The target is an archaeal protein containing a PUA domain, a fold commonly associated with RNA binding.

Target sequence: MSKDWSIRKRRPVRRKNIAPLLKELEESLQIDLSVDGAFLEMAEYGPWKMVFVDKIAKTVELKNEDDERFVFLTLRGLLDYPGSAKWIEVDHGAIPFLMNGADCMVAGVQAADENIEKGELVWIRDVTHKKPLAIGWSLLDGKEMASSTKGKGIKTLHWIGDELWEMEV

The starting design is a 75-residue minibinder: MTLEEKVRAFAQTEAGKAYYEIVKEIAEEKGIERAANNMFWVMLLVFGSSEAEELTDEEREKLVRAFLSGKFIYN

Structure prediction before any mutation:
């Protein structure tokens, strides 16, 4: 039951202290991640190690089952910094299922960033407005994702309406 | 189209019928406010409907209750 999580170790940080993280995110997601003039904090929430920008959780750091470190944006971060990398597009038929935490089946995938590698974090967006809907672990390479017709494509980790989305800061 | 007309049109699609079952499950397990919030984000992000932002919490609950009644889908 993940609903017992609380925000822990919350403290202000200086931009210099998180500059390597910001650069890593900019390179990985191909974004311009400006936080100029923002109030920056770090905190933990369950498995999520996060940076807050003006009291909104924008970044996450976590480890996979093999203890490998990954950094990404939250969905609220992706609303501000959508970028051009690591995306998966789905049509409207998939959206209600994703917003209830279902894994994303390849049948719902309309397009994918072909540079995605299996095991990476990716974000799922709607094909029409390109809005972020969910984040998850890619189970296929990006080219396989776009061309496959059956099976699970993404193991969903974070979605609009989940505990992290609803977290009170 | 009005927000209610958009919701009614969506309800007639296969995706909307699937969503009815999902939002019903959310309402039963997590409560009507959670279901209304889920539906609000669907309307805002998927439909691009700024009218959803103008709804009060009471109006959002009324809309999700109307949707859950099945009248948009089955009538």
């Amino acid at each position: 039951m993940s609903k017992d999580w609380s925000i822990r170790k919350r403290r202000p940080v200086r931009r210099k202290n998180i500059a390597p993280l910001l650069k890593e995110l900019e390179e990985s997601l191909q974004i311009d991640l400006s936080v100029d003039g923002a109030f920056l904090e770090m905190a933990e929430y369950g498995p999520w190690k996060m940076v807050f920008v003006d009291k909104i959780a924008k970044t996450v750091e976590l480890k996979n089952e093999d203890d490998e470190r990954f950094v990404f944006l939250t969905l609220r971060g992706l609303l501000d910094y959508p970028g051009s990398a690591k995306w998966i597009e789905v049509d409207h038929g998939a959206i209600p299922f994703l917003m209830n935490g279902a894994d994303c089946m390849v049948a719902g995938v309309q397009a994918a960033d072909e540079n995605i590698e299996k095991g990476e974090l990716v974000w799922i967006r709607d094909v029409t407005h390109k809005k972020p809907l969910a984040i998850g672990w890619s189970l296929l390479d990006g080219k396989e994702m776009a061309s496959s017709t059956k099976g699970k494509g993404i193991k969903t980790l974070h979605w609009i309406g989940d505990e992290l989305w609803e977290m009170e800061v | 189209m009005t927000l209610e007309e958009k919701v009614r049109a969506f309800a007639q699609t296969e995706a909307g019928k699937a969503y009815y079952e999902i939002v019903k499950e959310i309402a039963e397990e997590k409560g009507i406010e959670r279901a209304a919030n889920n539906m609000f984000w669907v309307m805002l992000l998927v439909f691009g409907s700024s009218e959803a932002e103008e709804l009060t919490d009471e109006e959002r609950e009324k809309l999700v209750r109307a949707f859950l009644s099945g009248k948009f889908i089955y009538n």

The site on the target combines nonpolar residues (including L79, I95, P96, F97, M99, L133, I160 and W165) with polar and charged ones (including H92, N100, D126, H129, K131 and E166). All structures and outcomes here are computed, and none is confirmed by experiment. Each candidate makes replacements in the template, the best binder so far. The first template is the starting design, which has no reliable predicted placement on the target.

## Candidate 1

Following N38Y, predicted affinity decreases relative to the template. A large aromatic ring replaces a small amide in binder helix 3, but neither design docks reliably, so no contact explains the loss.

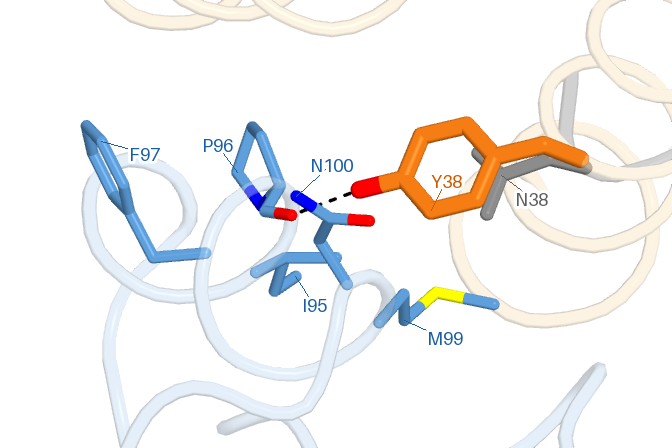
N38Y with target I95, P96, F97, M99 and N100, showing the old side chain in gray, the new in orange and target residues in blue. Here and below, any dashes link polar atoms that lie close in one sampled model; a bond that most other predictions lack is treated as absent in the text.

## Candidate 2

Status of N37Y/N38I: predicted affinity is diminished versus the template. Two neighboring amides in binder helix 3 become more hydrophobic, and the placement stays uncertain.

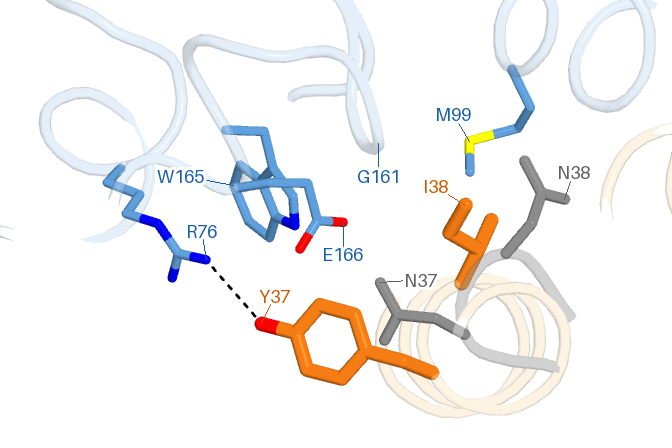
N37Y/N38I with target R76, M99, W165 and E166.

## Candidate 3

It seems that I26L/W41R, placed in the template, is unfavorable to predicted binding. The pair reshapes an aliphatic side chain in helix 2 and adds a charge to helix 3, without yielding a dependable interface.

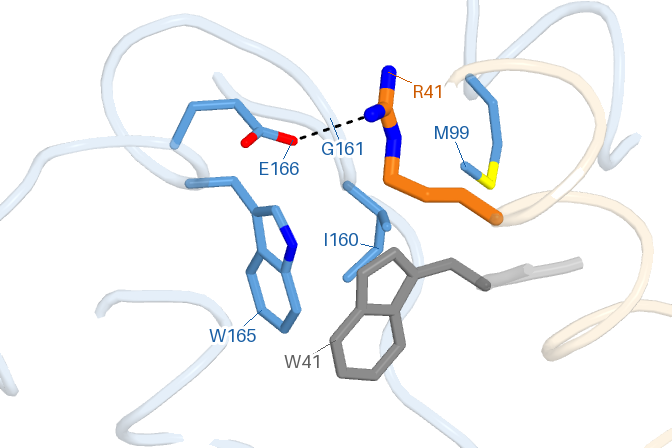
W41R with target M99, I160, W165 and E166.

## Candidate 4

W41R alone versus the template: the predicted advantage goes to the template. Exchanging this aromatic side chain for a charged one is therefore costly by itself, although the docking is too uncertain to show why.

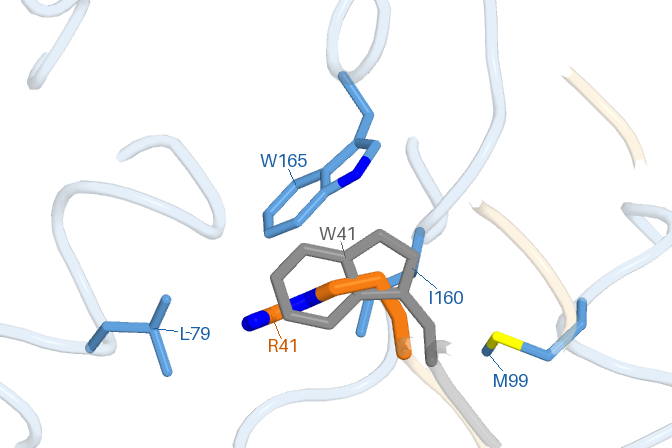
W41R with target L79, M99, I160 and W165.

## Candidate 5

Once E25Q/I26V is introduced, the modelled interaction persists essentially unaltered. Neither new residue in binder helix 2 touches the target consistently, and the pair is not kept.

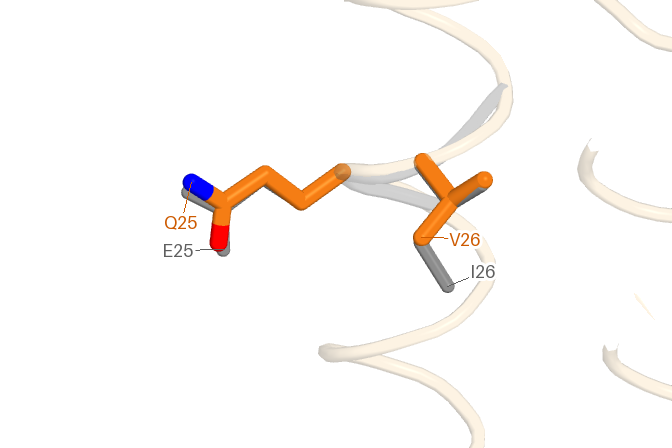
E25Q/I26V, with the old binder laid onto the new pose and no target residue near enough to draw.

## Candidate 6

After I22Q/N37M, the binder is predicted to bind more loosely. Helix 2 gains an amide and helix 3 loses one, but there are no trustworthy contacts to interpret.

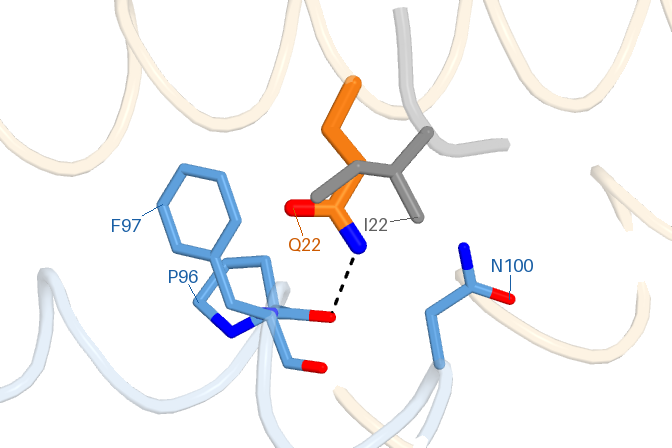
I22Q with target P96, F97 and N100.

## Candidate 7

With N38Q/L45Y, computed affinity falls below that of the template. Both side chains in binder helix 3 grow, and the binder still finds no definite position.

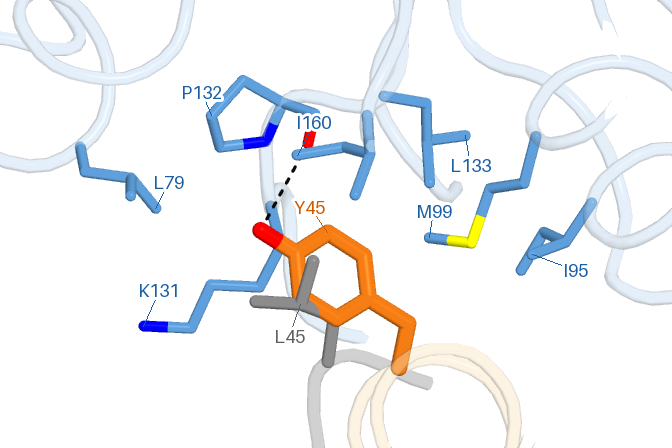
L45Y with target L79, I95, K131 and L133.

## Candidate 8

Status of R34F: expected affinity is lower than the template's. An aromatic ring replaces a positive charge in binder helix 3, with the docking unresolved. The starting design remains the template.

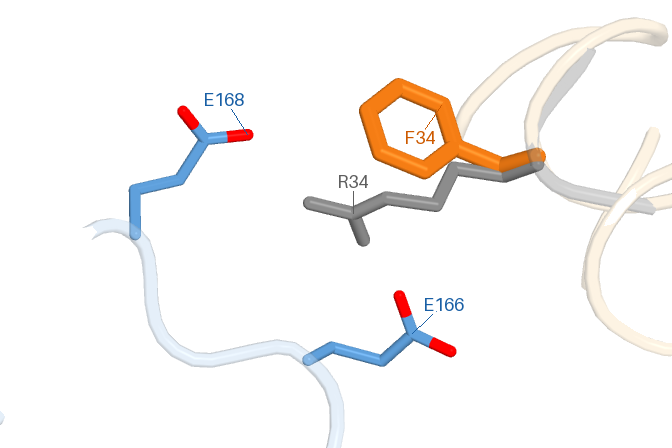
R34F with target E166 and E168, the old binder laid onto the new pose.

## Candidate 9

Placed in the template, W41Y/L45V appears highly favorable to predicted binding. The binder now takes a defined position. Its Y41 lies against target L79, M99, I160 and W165 and hydrogen-bonds to the backbone of target P132. Its V45 nestles among target I95, D126, K131 and L133, with a backbone hydrogen bond to target H129.

Tyrosine plausibly suits a nonpolar patch with a backbone partner at its edge, while compact valine may let helix 3 sit closer. Neither can be credited alone, and both are carried forward.

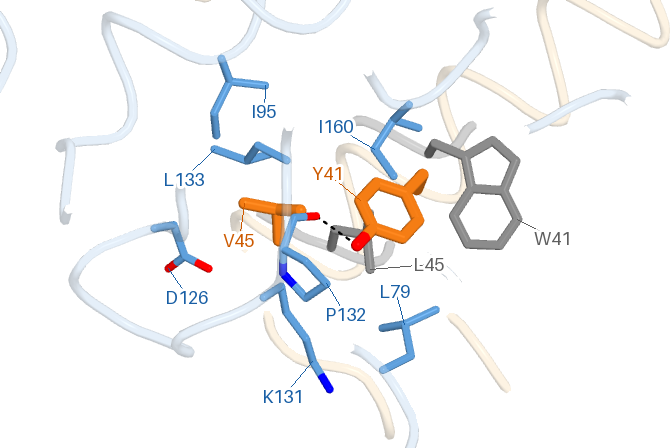
W41Y/L45V with target L79, I95, D126, K131, P132, L133 and I160.

## Candidate 10

L44T/V45Y versus the template: a large predicted advantage to the template. Binder L44 only grazes target H129 and K131, whereas binder V45 is closely surrounded. The variant loses its defined placement, perhaps because tyrosine overfills the valine's space, though L44T may contribute.

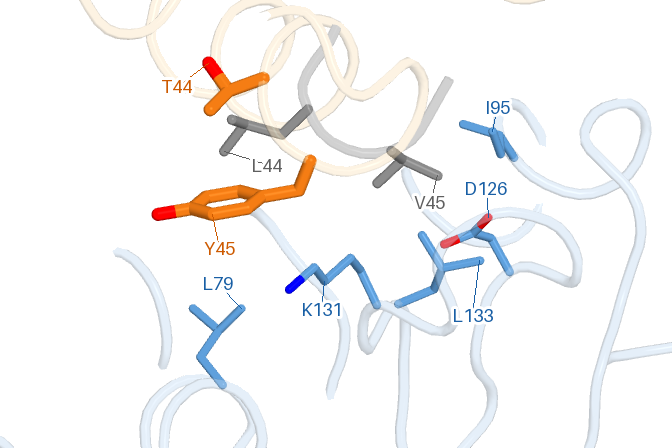
L44T/V45Y with target L79, I95, D126, K131 and L133.

## Candidate 11

Once Y41R is introduced, the modelled interaction weakens sharply. The ring that meets target L79, M99, I160 and W165 is gone, as is the tyrosine's bond to target P132, and docking becomes unreliable. This largely nonpolar patch probably accommodates a charge poorly.

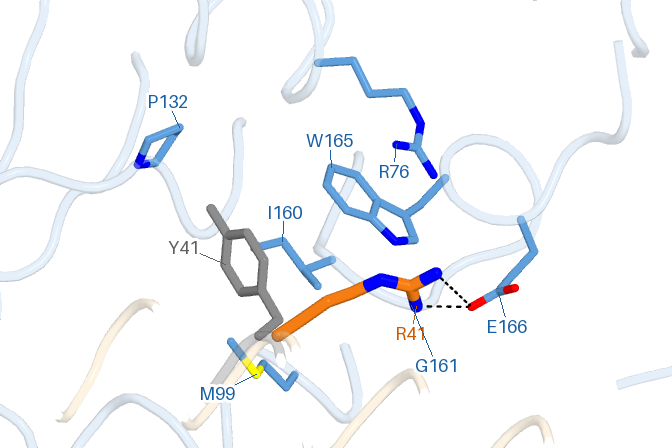
Y41R with target M99, P132, I160 and W165.

## Candidate 12

After S49Y, the binder is expected to bind more loosely. S49, in a binder loop, brushes target K131, while tyrosine makes no lasting contact. Binder V45 loses its packing with target I95 and D126 and its bond to target H129. Binder V46 bonds to that histidine instead, and binder F47 meets target H92, a shift that apparently fails to compensate.

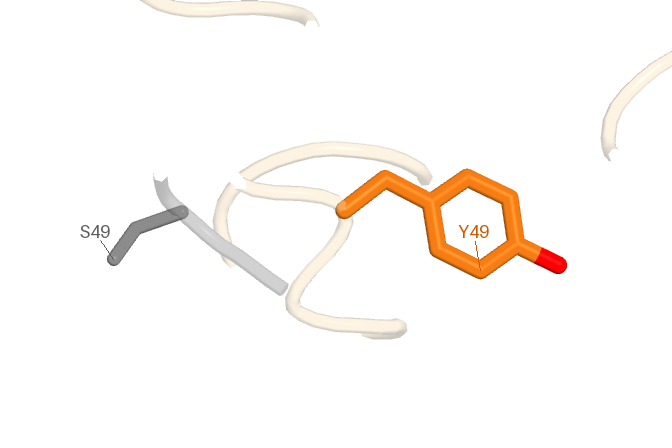
S49Y, with the old binder laid onto the new pose and no target residue near enough to draw.

## Candidate 13

Following Y41R/V45T, predicted affinity drops far below the template's, and the placement becomes uncertain. Arginine again removes the aromatic packing. Threonine keeps valine's shape but would bring a hydroxyl toward target I95 and L133. Its own cost is unknown, since Y41R alone already causes a large loss.

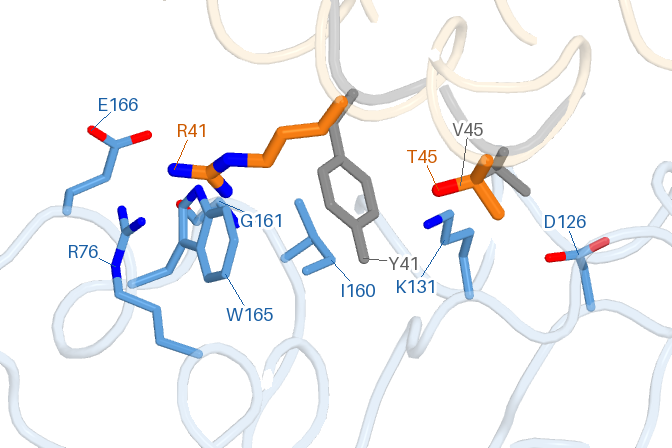
Y41R/V45T laid onto the earlier design's pose, with target D126, K131, I160 and W165.

## Candidate 14

Status of I22Q: predicted affinity is improved over the template. In binder helix 2, I22 rests against target P96 and N100. Glutamine keeps both contacts and adds a hydrogen bond to the proline's backbone, the likely source of the gain. I22Q joins the template. Its poorer showing in candidate 6 comes with N37M and without Y41 and V45, so context seems to matter.

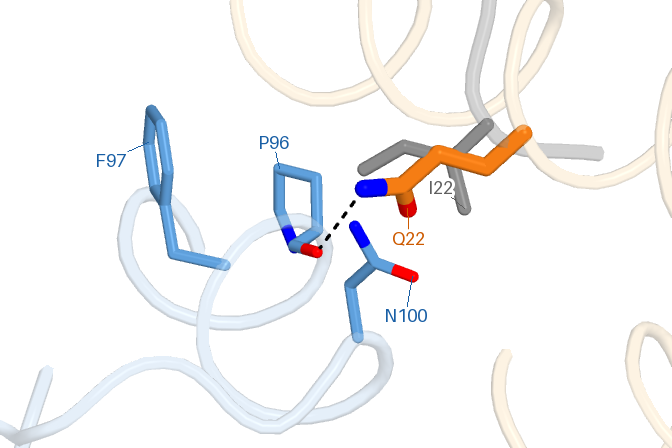
I22Q with target P96, F97 and N100.

## Candidate 15

It seems that R34M/V45Q is strongly unfavorable to predicted binding. Methionine cannot form the salt bridge that binder R34 makes with target E166, and glutamine is longer and more polar than the valine beside target I95 and L133. Either change could explain why the binder no longer docks reliably.

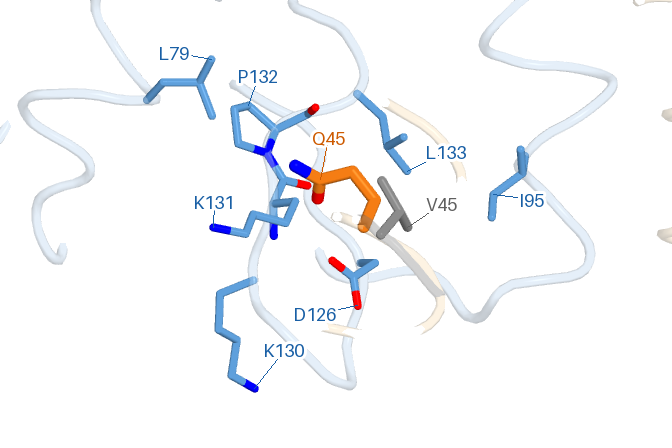
V45Q laid onto the earlier design's pose, with target I95, D126, K131 and L133.

## Candidate 16

Y41W/V46L versus the template: the template leads by a wide margin in predicted binding. Tryptophan still touches target L79, I160 and W165 but lacks tyrosine's hydrogen bond to target P132. Leucine keeps valine's contact with target H92 and also reaches I95.

Elsewhere, binder A18 and Q22 stop packing against target P96, and binder S49 loses a hydrogen bond to target K131. Binder F10 and A18 pick up target P96 and F97, respectively. The missing hydroxyl may matter, as may added bulk at either position.

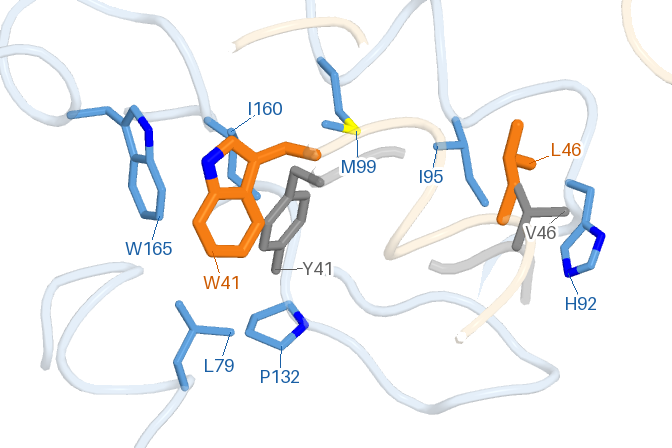
Y41W/V46L with target L79, H92, I95, P132, I160 and W165.

## Candidate 17

Once A18Q/M39L is introduced, the modelled interaction strengthens. In binder helix 2, A18 touches only target P96, while the longer glutamine also reaches F97. Binder position 39 has no persistent target contact before or after.

Binder L44 now rests against target K131, and the backbones of binder V46 and F47 hydrogen-bond to target H129, although binder S49 loses its bond to target K131. The broader contact may explain the gain, but M39L could help indirectly. Both are carried forward.

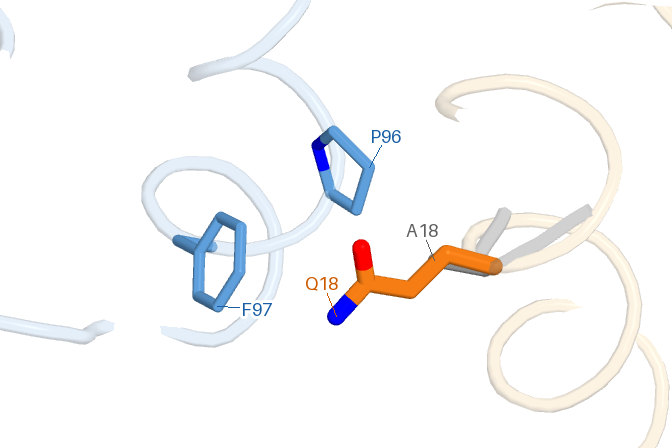
A18Q with target P96 and F97.

## Candidate 18

After N37D, the binder is predicted to bind about as before. Neither side chain at this helix 3 position steadily engages the target. Binder K30 gains a hydrogen bond to the backbone of target G161 and a salt bridge with target E166, with no evident net benefit. N37D is not kept.

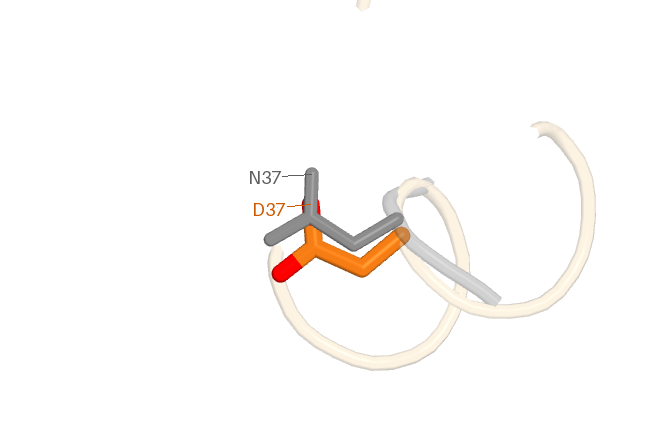
N37D, with no target residue near enough to draw.

## The resulting design

The best design is candidate 17, which carries A18Q/I22Q/M39L/W41Y/L45V. It has a confidently modelled interface and is predicted to bind far better than the start.

Final sequence: MTLEEKVRAFAQTEAGKQYYEQVKEIAEEKGIERAANNLFYVMLVVFGSSEAEELTDEEREKLVRAFLSGKFIYN

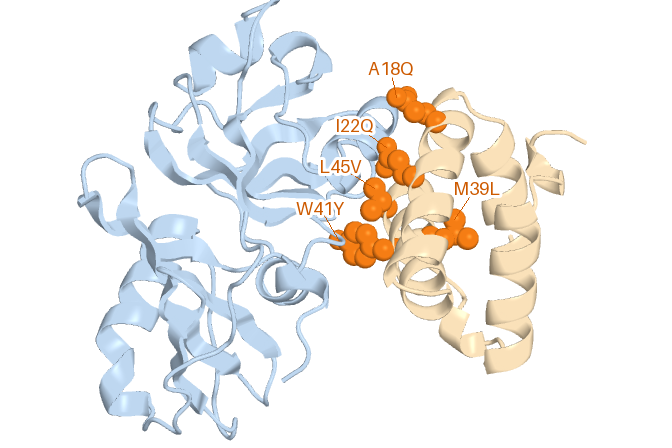
The final complex, with the target pale blue, the binder pale orange and side chains that differ from the start as orange spheres.

The predictions favor an interface centered on binder helix 3. At position 41 they favor tyrosine, which packs against target L79, I160 and W165 while bonding to the backbone of P132. At position 45 they favor compact, nonpolar valine against target I95, D126, K131 and L133, although this position is only ever changed alongside another. Around this core, binder V42 meets target I95 and M99, binder R34 pairs with target E166, and the binder backbone from V45 to G48 hydrogen-bonds to target H129.

On helix 2, the predictions favor covering target P96 with binder Q18, Y19 and Q22. The clearest case is position 22, where glutamine both packs and bonds to the target backbone.

They disfavor arginine at binder position 41 and tyrosine at 49. On less direct evidence, they also disfavor larger or polar residues at 45, tryptophan at 41 combined with leucine at 46, and loss of the positive charge at 34.